# Redesigning a Two-Helix Grip on NADH-Quinone Oxidoreductase Subunit C

The target was bacterial NADH-quinone oxidoreductase subunit C.

Target sequence: MALKEIIEKKEIEGVVKIEETPHLLILWFEPDKIMDVIGILRDDSELSFDWLSFLTAIDMKSHLDVIYLLYSTKHKHRICLKTSVKRRHGSIKSIHELFAGAAWHENEVYDMFGLRFEGHPYPRRILTAPGMEGYPLLKDFHSPDFIVSGGVSRKPEKFREK

Starting binder: GRRFDEEFLEQFLEDAEILLELLREADDDDDPEGEEDQFELILESLLRSYFIYYILHPKEGDGDYDEAEEFKVLLDEEAIDYFFKRRRR

Backbone model:
């Protein structure tokens, strides 16, 4: 049975939409249902998504999309989860209780985008210099002194507003 | 010595390609430097995720400290070079 059909059969509360691309099954979910949705994906024996490959956000200008890529080491299948949150002062529940290492990924997202993770055990900025203001991966960020680890300086934001 | 099993490398490469596709679909071409910066950052995060998994789930005979440390060094530099330099070619 294809993964999409398995997920549809589960009728997971909080799932809004299922998209299929050539490379990936994408599951959109309501942000307040994150623990229920991901918990089922991790614990159901036909799904068994036991690995968090990455957690990131994308600044869509009007909002942030939060992205979780999960992998099943048992079934060797992937699922991408997406949800939308406010671009400023947004929050979503931490999944640190579900996946080892999630708290670190969540601090990276907090540091870069300003997204807060409710219930996080030790929220802090981990990649930026102490005292830095602003969030470097938001598209309106402006700081000529910022250098992302392993990356290059960003151009001033004024060239992106129009 | 073995550095990675083939399945682990395939999984990493597939995840990295998915990340790149997701970033390109979201970018509307007016911030190409931002896309490159985000790709590099998240690629490092992806490498840390695989490193954490490898430490937490050592295979018998594979998970000694020397192999874990060699893997960490490879992830921090060679994997970034591998993906970033291939985009230049």
């Amino acid at each position: 049975m294809a993964l999409k059909e398995i997920i549809e059969k589960k009728e997971i509360e909080g799932v809004v939409k299922i998209e299929e691309t050539p490379h990936l099954l994408i599951l959109w979910f309501e942000p307040d249902k994150i623990m229920d949705v991901i918990g089922i994906l991790r614990d159901d024996s036909e799904l068994s998504f036991d690995w968090l490959s990455f957690l990131t956000a994308i600044d869509m200008k009007s909002h942030l999309d939060v992205i979780y890529l999960l992998y099943s080491t048992k079934h060797k299948h992937r699922i991408c989860l997406k949800t939308s949150v406010k671009r400023r002062h947004g929050s979503i529940k931490s999944i640190h209780e579900l996946f080892a290492g999630a708290a670190w990924h969540e601090n990276e997202v907090y540091d870069m985008f300003g997204l807060r993770f409710e219930g996080h055990p030790y929220p802090r900025r981990i990649l930026t210099a102490p005292g830095m203001e602003g969030y470097p991966l938001l598209k309106d960020f402006h700081s000529p002194d910022f250098i992302v680890s392993g990356g290059v300086s960003r151009k001033p934001e004024k060239f992106r507003e129009k | 010595g073995r550095r990675f099993d083939e399945e682990f490398l395939e999984q990493f490469l597939e995840d990295a390609e998915i990340l790149l596709e997701l970033l390109r679909e979201a970018d509307d071409d007016d911030d190409p430097e931002g896309e490159e910066d985000q790709f590099e950052l998240i690629l490092e995060s992806l490498l840390r995720s695989y490193f954490i998994y490898y430490i937490l789930h050592p295979k018998e005979g594979d998970g000694d400290y020397d192999e874990a440390e060699e893997f960490k060094v490879l992830l921090d530099e060679e994997a970034i070079d591998y993906f970033f330099k291939r985009r230049r070619r």

The structures shown here were computed, and so was every change in binding; nothing was measured.

## G34→A, Q38→N, E40→D

The starting design was the running best here, and all three mutations fell on the binder's helix 2. Q38 hydrogen-bonded to the backbone of the target's A57 and touched L137. G34 and E40 had no steady partner.

In the prediction, this trio appeared to impair binding to the target. The candidate gave no pose clear enough to read, so its contacts can't explain the result. One possibility is that the shorter N38 reached A57 less well, but the mutations were not separated. The starting design stayed the running best.

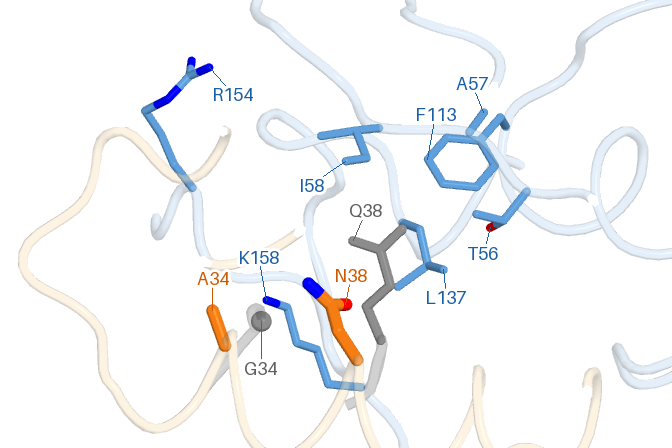
Binder mutations G34→A and Q38→N, with the old side chains gray, the new ones orange and target residues, including A57 and L137, blue. Dashes in these pictures mark polar contacts in a single prediction; the text goes by what most predictions agree on, which may be fewer bonds.

## E33→K, G34→T

These two sat at the start of helix 2. E33 made only slight contact with the target's K155, and G34 had no steady contact.

The model's forecast was that, should the binder carry E33→K and G34→T, its affinity for the target would rise. K33 now lay lightly against K139 and F141, and T34 against L137. Those touches were weak, and the pose had shifted. Elsewhere, the binder's D76 and E78 formed salt bridges with the target's R124, and L56 met A100. The new acid-to-arginine pairs probably mattered more than the mutated side chains themselves. Both mutations were carried forward.

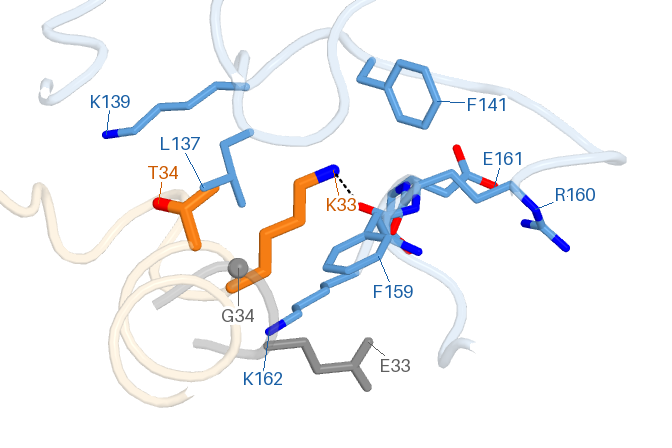
Binder mutations E33→K and G34→T near target residues L137, K139 and F141.

## A26→V, Y53→R

A26, near the end of helix 1, touched the target's I58 and M60. Y53, on helix 2, rested against W51.

If A26→V and Y53→R were made, the binder was predicted to bind the target worse. No reliable pose came with that forecast. Exchanging an aromatic ring for a charged chain beside W51 may have cost nonpolar contact, though the bulkier V26 could have contributed too. The running best was unchanged.

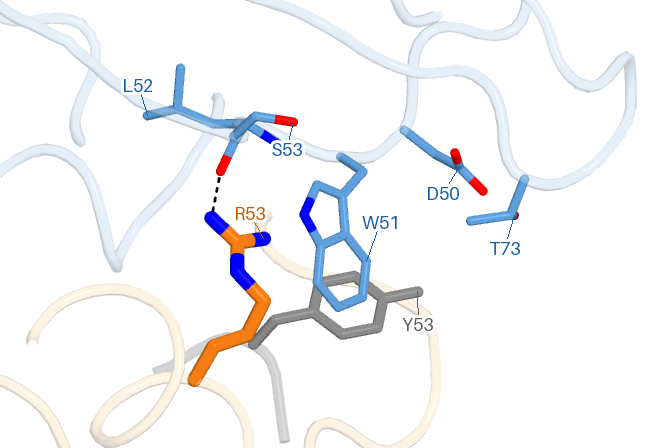
Binder mutation Y53→R near target residue W51 and its neighbors.

## E21→F, L41→F, I42→V

E21, on helix 1, had no steady contact. On helix 2, L41 touched the target's L137 and I42 touched F54.

By the prediction, should all three be adopted, the target would be held more tightly. F21 now met T21 and H23, while F41 reached E108, M112, L127 and L137. V42 kept its contact with F54. The likely reason was greater nonpolar contact from the two phenylalanines, though their shares can't be divided. This candidate became the running best, with all three mutations kept.

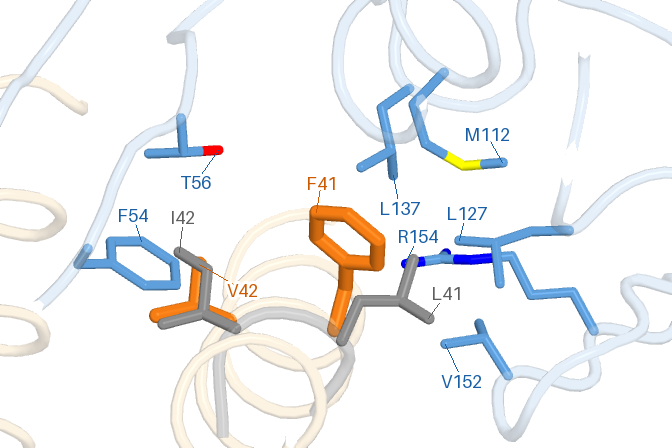
Binder mutations L41→F and I42→V near target residues F54, M112, L127 and L137.

## Q11→S, L56→N, D76→N

Q11, on helix 1, touched the target's W51 and Y71, and its backbone hydrogen-bonded to R78. L56, on helix 2, met A100. D76, in a loop, held R124 through a salt bridge.

Should these mutations be made, recognition of the target was predicted to deteriorate sharply. S11 kept only a faint contact with R78, and neither N56 nor N76 had a steady partner. The binder's Y50 also lost W51. Lost size, lost nonpolar surface and lost charge all pointed the same way, so no single mutation could be blamed. None was kept.

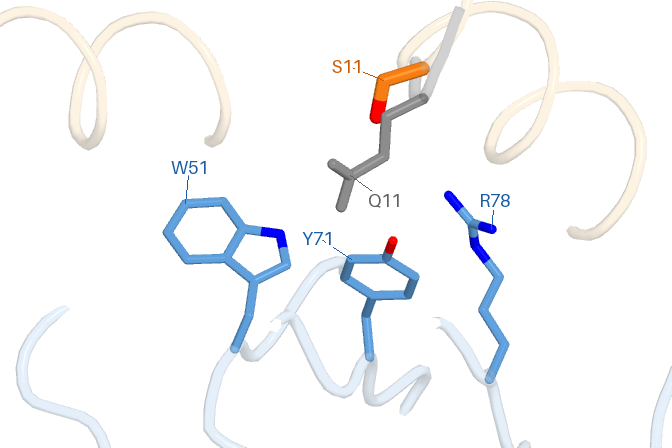
Binder mutation Q11→S near target residues W51, Y71 and R78.

## Q11→Y, D29→E, R86→F

Position 11 came up again, with the same contacts to W51, Y71 and R78. D29, in a loop, formed salt bridges with K61 and K139, and R86, near the binder's end, touched A100.

This set appeared, in the prediction, to impair binding to the target badly. Y11 had only light contact with Y71, K76 and R78, while E29 and F86 had no steady contact. E29 kept the charge of D29 but not its salt bridges, so the shift in pose may have mattered as much as the chemistry. The running best stood.

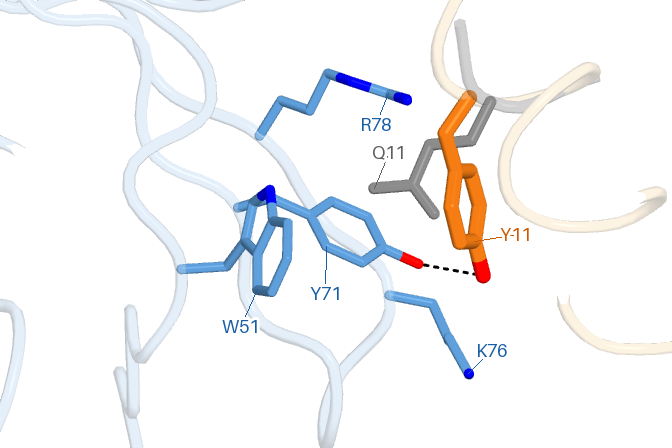
Binder mutation Q11→Y near target residues W51, Y71, K76 and R78.

## D15→K, V42→T, Y82→Q

On helix 1, D15 hydrogen-bonded to the target's S53, touched L69 and formed a salt bridge with R78. V42 rested on F54. Y82, on helix 4, touched A103 and P121.

Should the binder carry these three, its predicted affinity for the target would fall a long way. The candidate had no dependable pose. Still, D15→K put a positive charge where a negative one had faced R78, and repulsion was a likely part of the cost. The other two mutations could have added to it. All three were dropped.

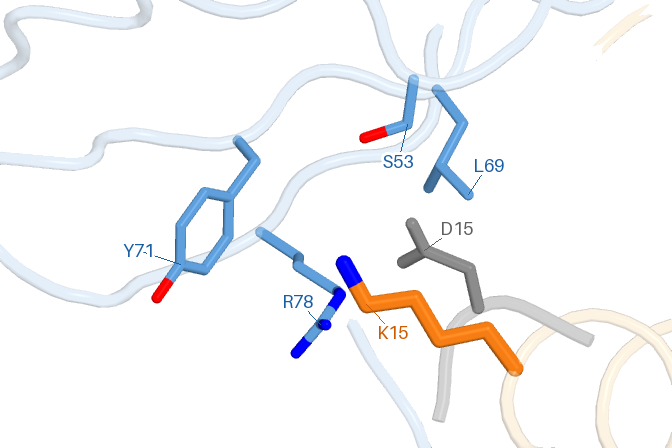
Binder mutation D15→K, laid onto the earlier design's pose, near target residues S53, L69, Y71 and R78.

## E44→D, L46→K, L56→Y

All three lay on helix 2. E44 had no steady contact, L46 touched the target's F54, and L56 touched A100.

If these were made, the binder was predicted to bind the target much worse. Yet K46 still touched F54 and even gained a hydrogen bond to the backbone of S53. Y56 lost A100, and Q11 lost both W51 and R78 as the pose shifted. The contacts at position 46 therefore don't explain the drop. The running best carried on without these changes.

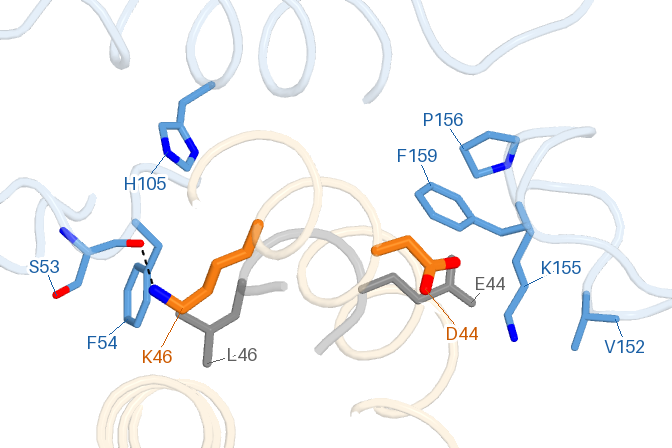
Binder mutations L46→K and E44→D near target residues S53, F54 and H105.

## Y53→L, L75→I, D76→E

Y53 touched the target's W51 from helix 2. In a loop, L75 touched W104 and D76 held R124 by a salt bridge.

In the model's view, should these be adopted, the target would be held more weakly. L53 still met W51, but I75 and E76 had no steady partners. E76 kept the negative charge without keeping the salt bridge, which suggests that side-chain length or the shifted loop mattered. The running best remained in place.

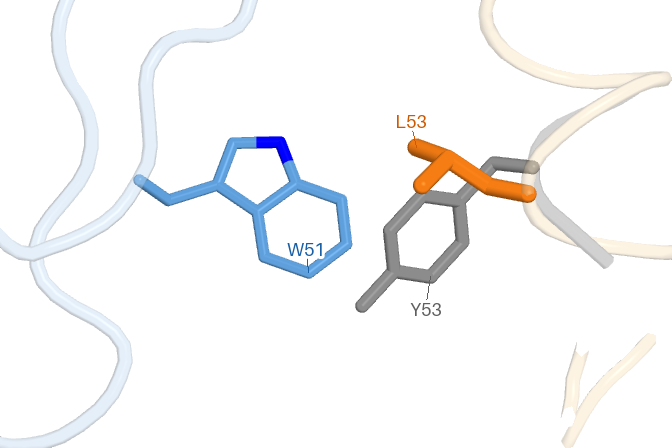
Binder mutation Y53→L near target residue W51, with the old binder laid onto the new pose.

## D15→N, F21→M

Both were on helix 1. D15 bonded to the target's S53 and R78 and touched L69; F21 touched T21 and H23.

Should both mutations be made, recognition of the target was predicted to deteriorate greatly. N15 kept L69 but lost S53 and the salt bridge, and M21 had no steady contact. N15 is close to aspartate in size but uncharged, so losing the charge was a likely cost, alongside the lost aromatic contact at 21. Neither mutation was retained.

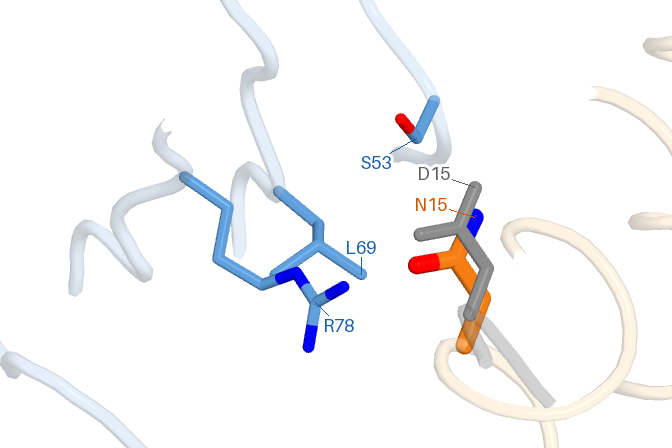
Binder mutation D15→N near target residues S53, L69 and R78.

## Q11→R, E17→D, D76→Q

Q11 touched the target's W51 and Y71, with its backbone bonded to R78. E17, also on helix 1, touched H23, and D76 paired with R124.

This combination appeared, in the prediction, to impair binding to the target. R11 kept Y71 and the backbone bond, but lost W51 and brought its positive charge close to R78. D17 had only a faint contact with H23. Q76 lost its salt bridge, and E78 lost its own to R124. That lost charge pairing was a plausible cause, but R11 was not tested alone. The running best kept Q11, E17 and D76.

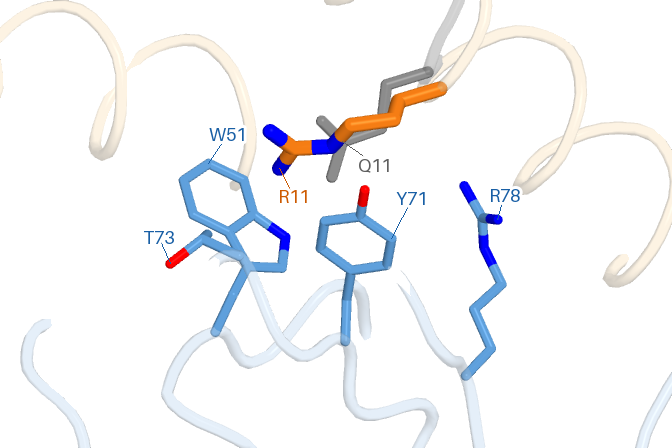
Binder mutation Q11→R near target residues W51, Y71, T73 and R78.

## D15→M, F21→L, E44→N

D15 had the same bonds to the target's S53 and R78, and F21 the same contacts with T21 and H23. E44 had no steady partner.

Should the binder carry this set, its affinity for the target was predicted to fall far. M15 touched S53, L69 and R78, so contact alone was evidently not enough; the missing negative charge was the likelier problem. L21 kept H23 but lost T21. The earlier residues stayed.

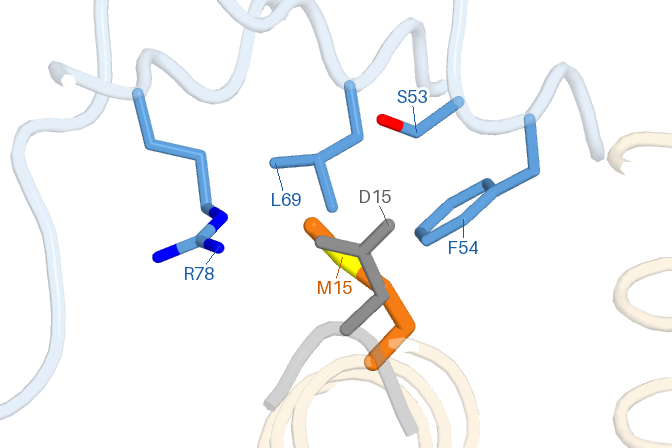
Binder mutation D15→M near target residues S53, F54, L69 and R78.

## L19→A, D30→L, L46→A

L19, on helix 1, touched the target's F54 and L69. L46, on helix 2, also touched F54. D30, in the loop between the helices, had no steady contact.

If these were made, the binder was predicted to bind the target better. A19 and A46 both still touched F54, and L30 had no steady contact. With the pose shifted, F41 gained T56, V109 and F113. Smaller side chains around F54 may have allowed a closer fit, but that is only an inference. All three mutations joined the running best, even though D29 lost its salt bridge with K61.

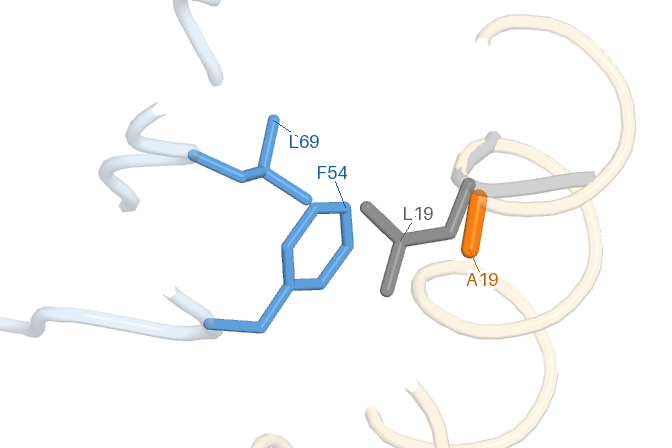
Binder mutation L19→A near target residues F54 and L69.

## Q11→R, Q38→N, V73→E

In the new running best, Q11 touched the target's Y71, with its backbone bonded to R78, but no longer met W51. Q38 made slight contact with L137, and V73, on helix 3, had no steady contact.

The prediction was that, should these be adopted, the target would be held more tightly. R11 kept both of Q11's contacts, and N38 lay lightly against A57, F113 and L137. E73 had no steady contact. These modest changes don't fully explain the gain. All three mutations were carried forward.

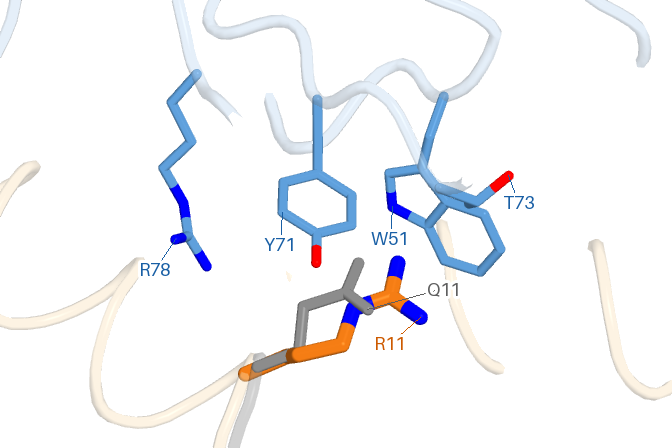
Binder mutation Q11→R near target residues W51, Y71, T73 and R78.

## D15→F, R48→H, E78→Y

D15 touched the target's L69 and formed a salt bridge with R78. R48, on helix 2, touched W104 and paired with E108. E78, on helix 4, had slight contact with Y122.

Should these be made, recognition of the target was predicted to deteriorate sharply. F15 touched S53 and L69 but couldn't pair with R78. H48 kept a hydrogen bond to E108 but lost W104, and Y78 had no steady contact. Losing charge pairs was the likeliest shared reason. The running best was left as it was.

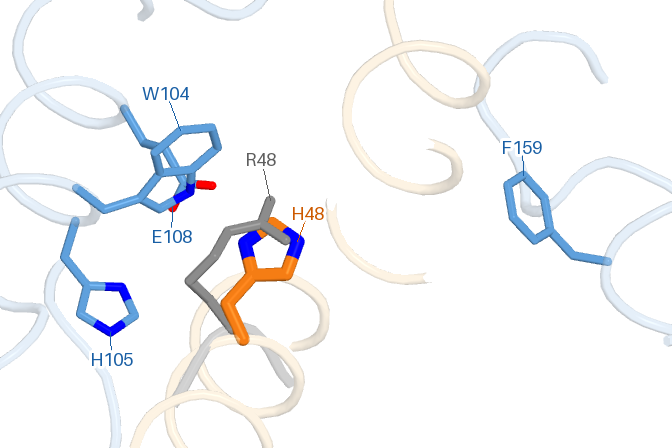
Binder mutation R48→H near target residues W104, H105 and E108.

## The overall best

The best design was therefore the candidate that added Q11→R, Q38→N and V73→E. It was predicted to bind far better than the starting design.

Final binder: GRRFDEEFLERFLEDAEIALFLLREADDDLDPKTEEDNFEFVLESALRSYFIYYILHPKEGDGDYDEAEEFKELLDEEAIDYFFKRRRR

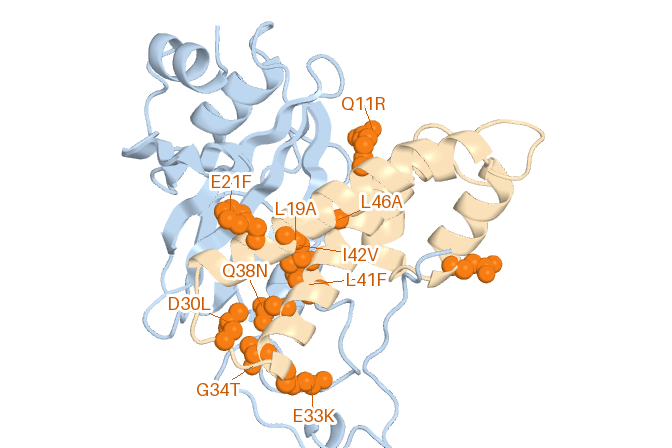
The whole final complex, with the target pale blue, the binder pale orange and side chains that differ from the start shown as orange spheres.

## What this target wants from a binder

The predictions favor a negative charge at position 15, facing the target's R78. Lysine, asparagine, methionine and phenylalanine there all came with large predicted losses, though always alongside other mutations. They also favor keeping D76 opposite R124: asparagine, glutamine and even glutamate fared worse, again in combinations.

Helix 2 needs a broad nonpolar side chain at 41, reaching the pocket around M112 and L137, and a small nonpolar one at 42, against F54. Alanine at 19 and 46 suited the surface around F54. Phenylalanine at 21 suited T21 and H23, and tyrosine at 53 suited W51. R48 is worth keeping for W104 and E108.

Context matters as well. R11 and N38 each appeared in both a losing and a winning set, so neither should be judged alone. The main things to avoid are removing charges that pair with R78 or R124, and assuming that a side chain still in contact is still doing its job.